Substitutions in a nanobody modelled against an AP2 domain-containing protein

The target was an AP2 domain-containing protein from Oxalobacteraceae, possibly a single domain of it.

Target sequence: MPIKYVGCYEIDYTAERLRGCGSWGAYVAIFTQSPNPMHRYNVTSKQRVRADQLFATEAEAQEQAADAAQSLVASRQRKYSTGA

Starting nanobody, numbered sequentially along the chain: DVQLVESGGGLVQPGGSLRLSCAASGRTIDDLLVGWFRQAPGKAREFVVAIFRNRALNDAVSLEGRFTISRDNAKNTVYLQINSLRPEDTAVYYCASVEFGRVIRFTSPDSYDYWGQGTLVTVSS

Backbone model:
Amino acid sequence: MPIKYVGCYEIDYTAERLRGCGSWGAYVAIFTQSPNPMHRYNVTSKQRVRADQLFATEAEAQEQAADAAQSLVASRQRKYSTGA
Amino acid sequence: DVQLVESGGGLVQPGGSLRLSCAASGRTIDDLLVGWFRQAPGKAREFVVAIFRNRALNDAVSLEGRFTISRDNAKNTVYLQINSLRPEDTAVYYCASVEFGRVIRFTSPDSYDYWGQGTLVTVSS
């Protein structure tokens, strides 16, 4: 499963083939980084992203999962950094 | 070119059920992503549900499972079963289709190339 690092977050992103149609969906799970690189804390369980879209190939779905992961982290960072 | 004809609309009482049909011609529905939309008077066209092959495609805002999409390849027809009808379901229902390419946002009317004429569903006591 591909991994992307954004700020304090570690993001697993992947494509999975959708049952019944042969198309692909985009999926993301988000973790916080920990001082011990062998450990990480789950922030967001694996979920479908871009769920209003279908992708013809694994590559397209994985690319969109990575892009959506960036947006999810940015949204979470705004929520937790709104102190002045 | 794809042509779509909706049928099965009518006047029903609250709590009733209705099955809408979308008969396609020009291309097999196995090659098409087919969606159902509805438009109430004075409102924007709203996504209901879509189907591609054997997979129903819902958005994050489910209509509480009252809407079930299915297809019959032999008749080249997509169906929308509407159960537990409510007055707020009153709308013109449209089917739409597109030949699926690389990426499609199936909840957007702009993704669809071909549209039927619509069939009116009226829910009143």

All structures and binding outcomes described here were predicted by computation, not measured.

The first mutant, Phe106Leu, reduced predicted binding relative to the starting design, which served as the reference. In CDR3, Phe106 had rested against target residues Ala51, Asp52, Gln53 and Leu54, with a main-chain hydrogen bond to Asp52. The mutant could not be placed reliably on the target. Leucine is also hydrophobic, so this loop probably needed the breadth or flatness of the ring.

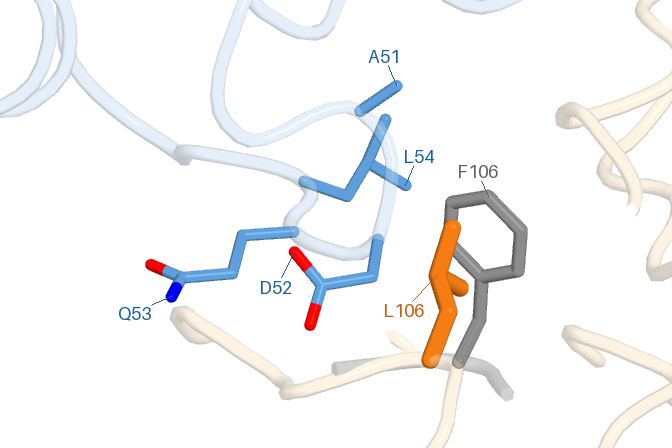
Phe106Leu beside target Ala51, Asp52, Gln53 and Leu54, with the old side chain in gray, the new one in orange and target residues in blue. In every panel, a dashed line is a polar contact in that particular model; a bond that most other predictions lack is treated as absent in the text.

Asn58Arg + Thr107Arg also reduced predicted binding. Asn58 in CDR2 had only grazed target Ala51, while Thr107 in CDR3 lay against target Asp52. An arginine near that aspartate might have formed a salt bridge, but no dependable complex emerged, and the effects of the two substitutions could not be separated.

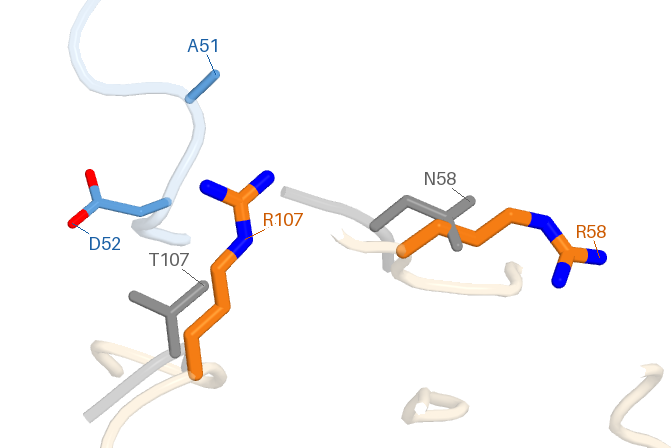
Asn58Arg + Thr107Arg with target Ala51 and Asp52.

With Arg105Tyr, predicted binding was reduced. This CDR3 arginine had lain along target Asp52 and Gln53 and formed a salt bridge with the aspartate. Tyrosine offers surface for packing but no positive charge, which may explain why the mutant's position on the target was uncertain.

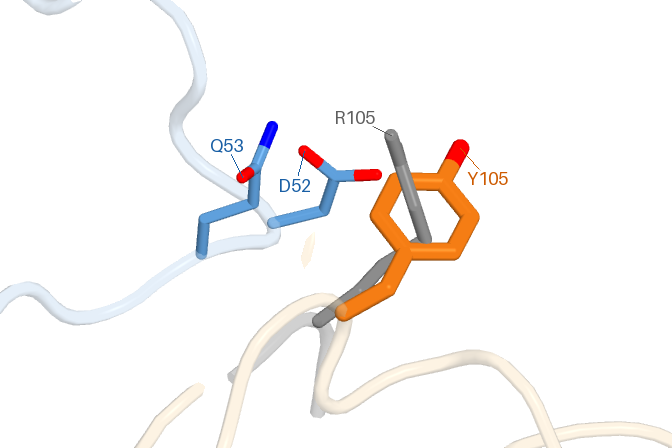
Arg105Tyr, overlaid on the reference pose, with target Asp52 and Gln53.

The CDR2 mutant Arg55Tyr + Leu57Tyr showed reduced predicted binding. Arg55 had contacted target Leu18 and Cys21 and hydrogen-bonded to the main chain of Arg19, though it sat near the like charge of target Arg48. Leu57 had made a hydrophobic contact with target Leu54. With both tyrosines present, the binding mode was unresolved, so any relief of charge repulsion was apparently not enough.

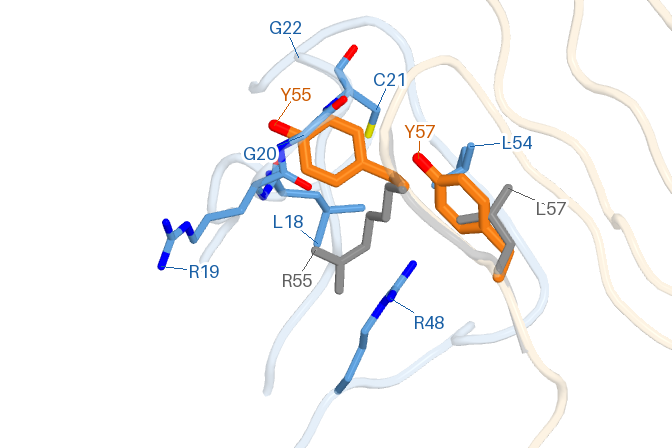
Arg55Tyr + Leu57Tyr, overlaid on the reference pose, with target Leu18, Arg19, Cys21, Arg48 and Leu54.

Phe100Ala left predicted binding essentially unchanged, and the starting design remained the reference. The CDR3 ring had covered target Leu54, Phe55 and Ala56, whereas alanine made no consistent contact. The nanobody's Phe52 also lost contact with target Leu54, and its Arg102 lost a main-chain hydrogen bond to target Ala56. These interactions evidently looked more important than they were.

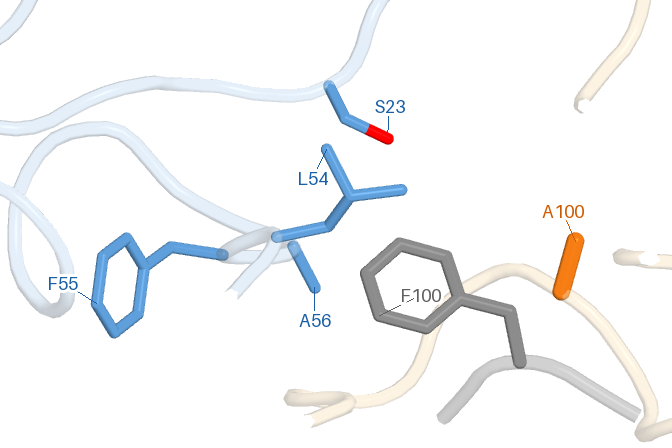
Phe100Ala with target Ser23, Leu54, Phe55 and Ala56.

Asn58Arg + Val103Arg improved predicted binding and became the reference. Val103 in CDR3 had simply touched target Phe55. Arg103 kept that contact, reached target Gln64 and hydrogen-bonded to both Gln53 and Gln64, while its main chain bonded to target Glu60. The gain came despite the nearby positive charge of target Arg50 and the loss of the Arg102 bond to target Ala56 and the Phe106 contact with target Leu54. Arg58, like the asparagine before it, only brushed target Ala51. The contacts pointed to position 103, although neither substitution was tested alone.

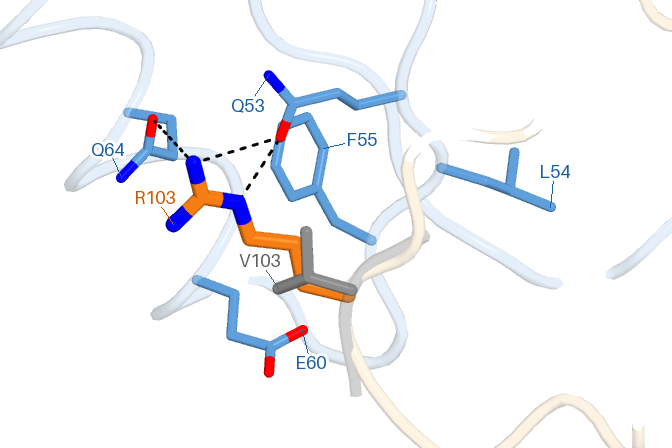
Val103Arg with target Gln53, Leu54, Phe55, Glu60 and Gln64.

Phe52Pro + Arg53Leu sharply reduced predicted binding, leaving no well-defined complex. In CDR2, Phe52 had contacted target Cys21 and Leu54, and Arg53 had lain against Cys21 and hydrogen-bonded to its main chain. Leucine cannot make a side-chain hydrogen bond and proline restricts the shape of a loop, so either could have been responsible.

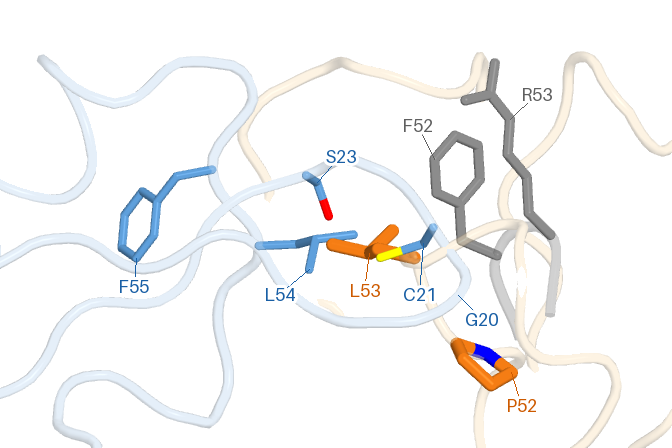
Phe52Pro + Arg53Leu, overlaid on the reference pose, with target Gly20, Cys21, Ser23, Leu54 and Phe55.

Predicted binding was also greatly reduced by Arg55Tyr + Phe106Tyr. The mutant replaced the arginine that reached the target's Leu18 to Cys21 stretch and added a hydroxyl to the ring lying on target Ala51, Asp52 and Gln53. It had no reliable placement, and with both CDRs altered, this did not show whether the hydroxyl alone could be tolerated.

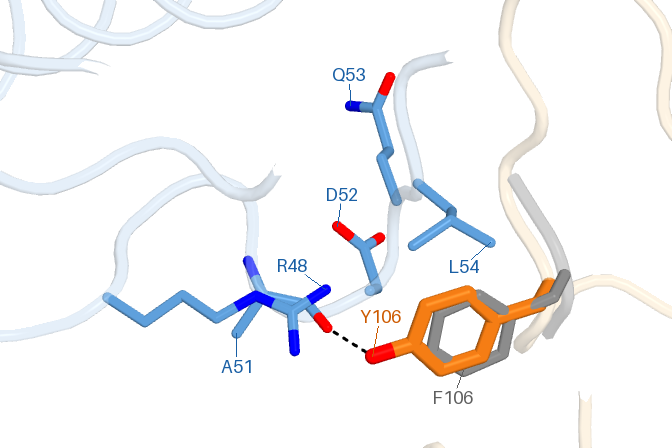
Phe106Tyr with target Arg48, Ala51, Asp52, Gln53 and Leu54.

Arg102Gln + Ile104Gly, both in CDR3, reduced predicted binding. Arg102 was by now only in marginal contact with the target, and glutamine made no lasting contact. Ile104 had formed a main-chain hydrogen bond with target Leu54, whereas Gly104 merely skimmed target Asp52 and Gln53. Arg103 gained a salt bridge to target Glu60 but lost its main-chain bond to it, and both Arg103 and Phe100 came away from target Phe55. Glycine's flexibility may have loosened this segment, though its effect was not isolated.

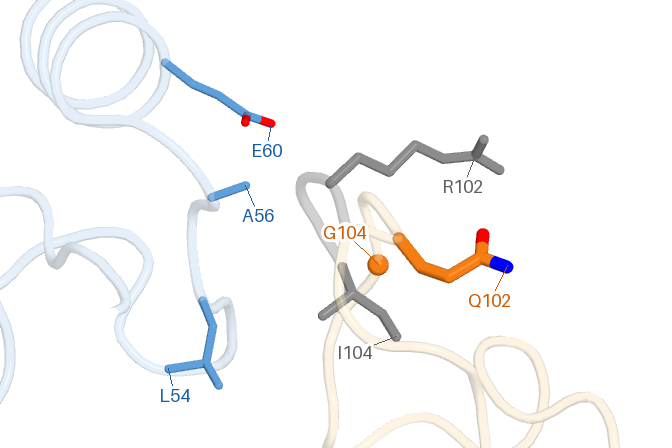
Arg102Gln + Ile104Gly with target Leu54, Ala56 and Glu60.

For Phe52Tyr + Phe106Lys, predicted binding was much reduced and the complex was poorly defined. Position 52 gained a hydroxyl near target Cys21 and Leu54, and position 106 exchanged its ring for a flexible, charged chain. The result was consistent with a need for the ring at 106, even with acidic target Asp52 close by, but the tyrosine may have contributed.

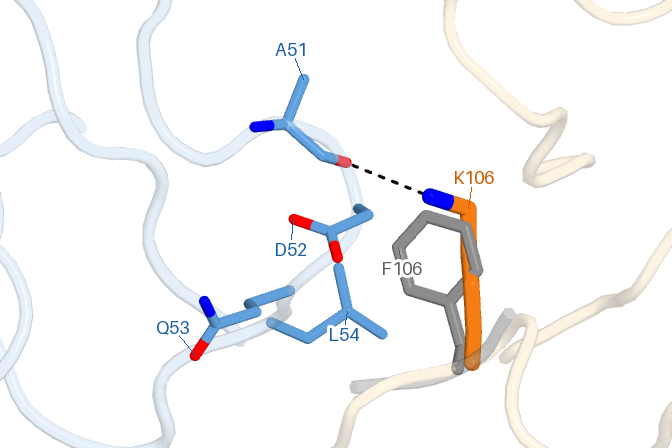
Phe106Lys with target Ala51, Asp52, Gln53 and Leu54.

Arg103Thr improved predicted binding and was carried forward in the new reference. Threonine gave up the hydrogen bonds to target Gln53 and Gln64 but still contacted target Phe55, and it hydrogen-bonded to target Glu60 and the main chain of Ala56. Phe100 lost its contact with target Phe55. Threonine probably suited the site by combining a valine-like shape with a hydroxyl, without bringing a positive charge near target Arg50. Both residues favored over valine here could form side-chain hydrogen bonds.

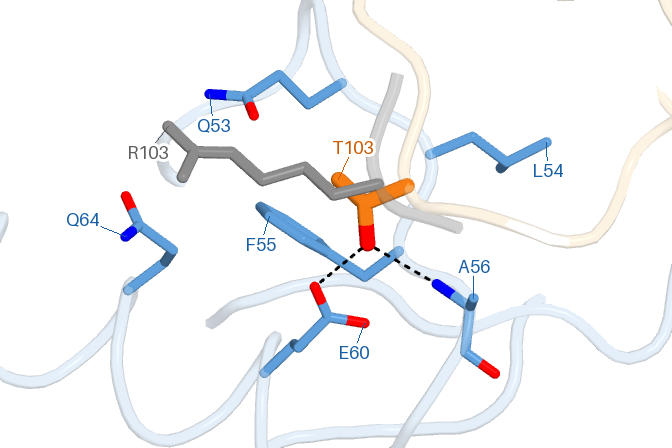
Arg103Thr with target Gln53, Phe55, Ala56, Glu60 and Gln64.

Predicted binding was about the same with Gly101Lys, which was not kept. The CDR3 glycine had been at the very edge of target Ala56, and lysine found no stable partner, suggesting that its side chain faced solvent.

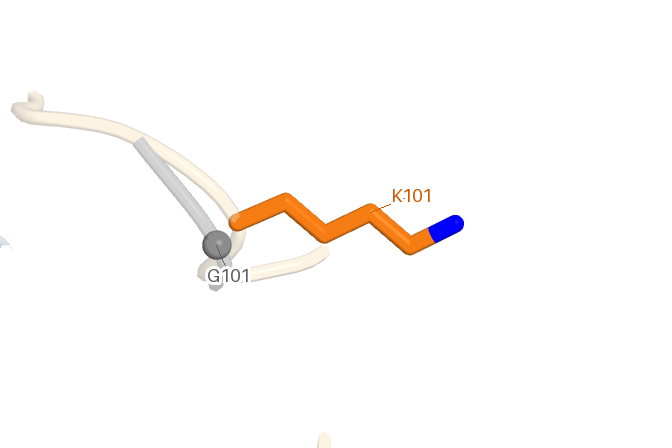
Gly101Lys, with no target residue close enough to be drawn.

Phe52Asp + Phe106Leu strongly reduced predicted binding, and no trustworthy pose was found. It put a negative charge where the nanobody had met nonpolar target Cys21 and Leu54, and removed the ring from target Ala51, Asp52 and Gln53. Because Phe106Leu had already been unfavorable alone, the aspartate's share was unclear.

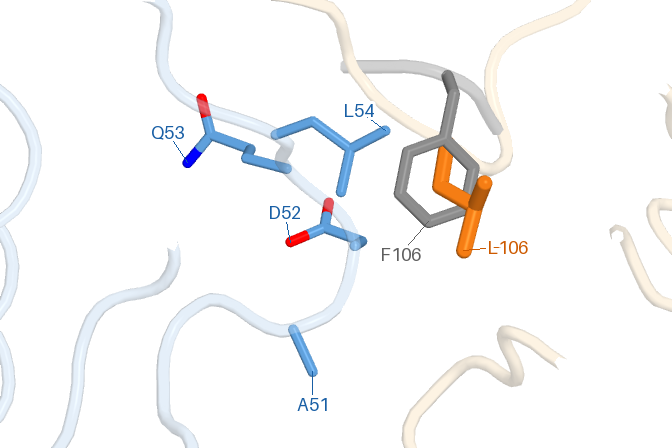
Phe106Leu with target Ala51, Asp52, Gln53 and Leu54.

Ile104Glu alone greatly reduced predicted binding and left the docking uncertain. Isoleucine's notable interaction had been its main-chain hydrogen bond with target Leu54, which glutamate could in principle also make. The side chain therefore seemed to matter. Beta-branched isoleucine favors an extended backbone and suits a leucine neighbor, advantages that both glutamate and the earlier glycine lacked.

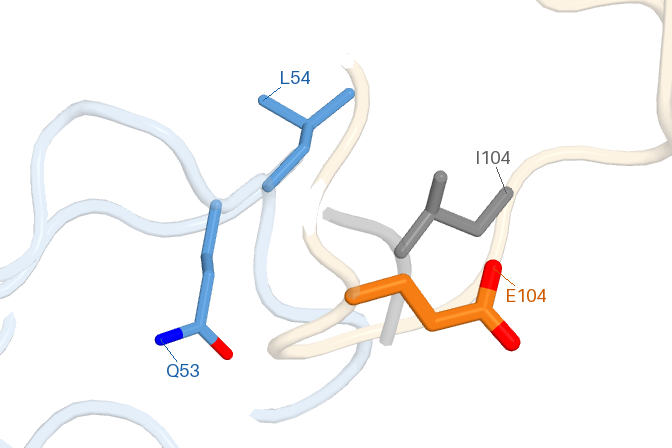
Ile104Glu, overlaid on the reference pose, with target Gln53 and Leu54.

Asn54Trp left predicted binding effectively unchanged and was not adopted. In CDR2, tryptophan lay against target Gly20 and kept the main-chain hydrogen bond to it, just as asparagine had. This position appeared to work mainly through its backbone, with room for a much larger side chain.

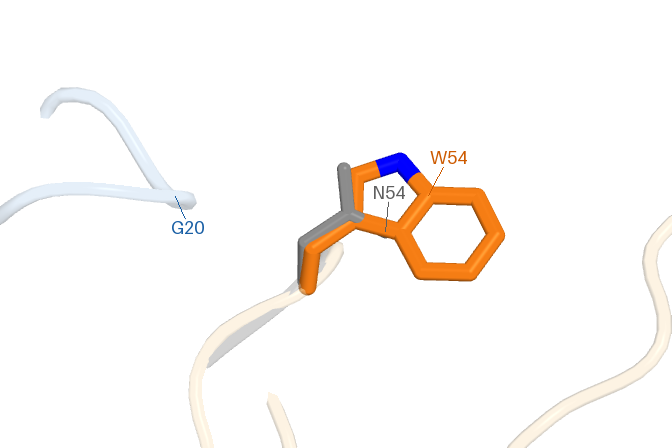
Asn54Trp with target Gly20.

With Phe52Ala, predicted binding improved, and this mutant became the reference. Alanine gave up the ring's contacts with target Cys21 and Leu54 and only brushed target Gly20 and Cys21, but its neighbors rearranged. Arg55 now contacted target Gly20, Ile104 settled against target Leu54, and Phe100 moved from target Ser23 and Leu54 to Cys21. Removing the ring may have let the loops fit more closely. Proline, tyrosine and aspartate had been tried here only alongside other substitutions, so those mutants had never shown that phenylalanine was needed.

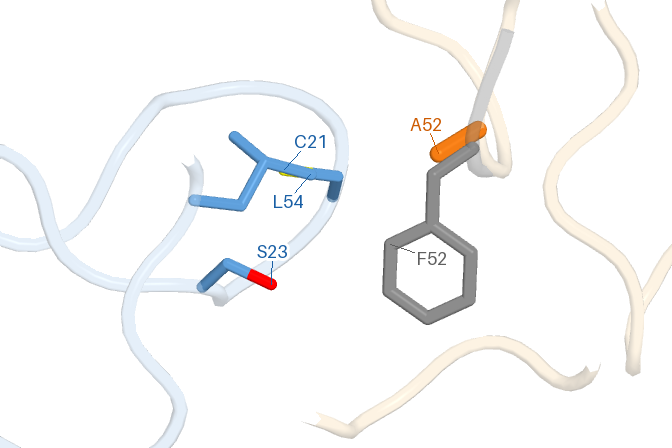
Phe52Ala with target Cys21, Ser23 and Leu54.

Arg55Thr reduced predicted binding. Threonine hydrogen-bonded to the main chain of target Arg19 and Cys21, still touched Cys21 and removed the like charge near target Arg48, but it lost contact with target Leu18 and Gly20. Arginine's long, flexible reach across this stretch seemed to be worth more than its electrostatic cost, which would also fit the tyrosine mutants.

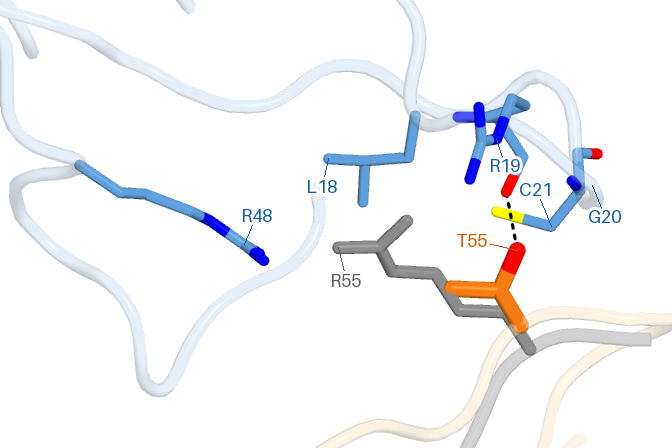
Arg55Thr with target Leu18, Arg19, Gly20, Cys21 and Arg48.

The best design overall carried Phe52Ala + Asn58Arg + Val103Thr. Its predicted binding was greatly improved over the starting design, and its modelled interface was of moderate confidence.

Final sequence: DVQLVESGGGLVQPGGSLRLSCAASGRTIDDLLVGWFRQAPGKAREFVVAIARNRALRDAVSLEGRFTISRDNAKNTVYLQINSLRPEDTAVYYCASVEFGRTIRFTSPDSYDYWGQGTLVTVSS

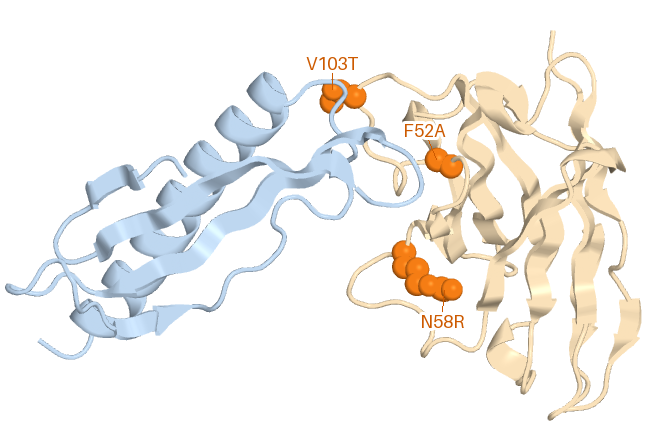
The final complex, with the target in pale blue, the nanobody in pale orange and side chains that differ from the start as orange spheres.

The predictions favored a binder that held two target segments. Along the first, from target Ala51 to Glu60, CDR3 made main-chain hydrogen bonds to Asp52 and Leu54. There the preferred binder residues were a small hydrogen-bonding threonine at 103 for target Phe55, Ala56 and Glu60, a hydrophobic, branched isoleucine at 104 for target Leu54, a positive arginine at 105 for target Asp52, and a phenylalanine ring at 106 across target Ala51 to Leu54. Binder Leu57 and Thr107 added contacts but were never varied alone.

At the second segment, target Leu18 to Cys21, the predictions favored a long arginine at binder position 55, a main-chain hydrogen bond from 54, and a small alanine at 52 beside the retained Arg53. Binder positions 54, 100 and 101 tolerated the substitutions tried, and Arg58 had no demonstrated benefit of its own. The predictions argued against putting a negative charge at 104, removing the positive charge at 105, replacing the ring at 106 or shortening the side chain at 55.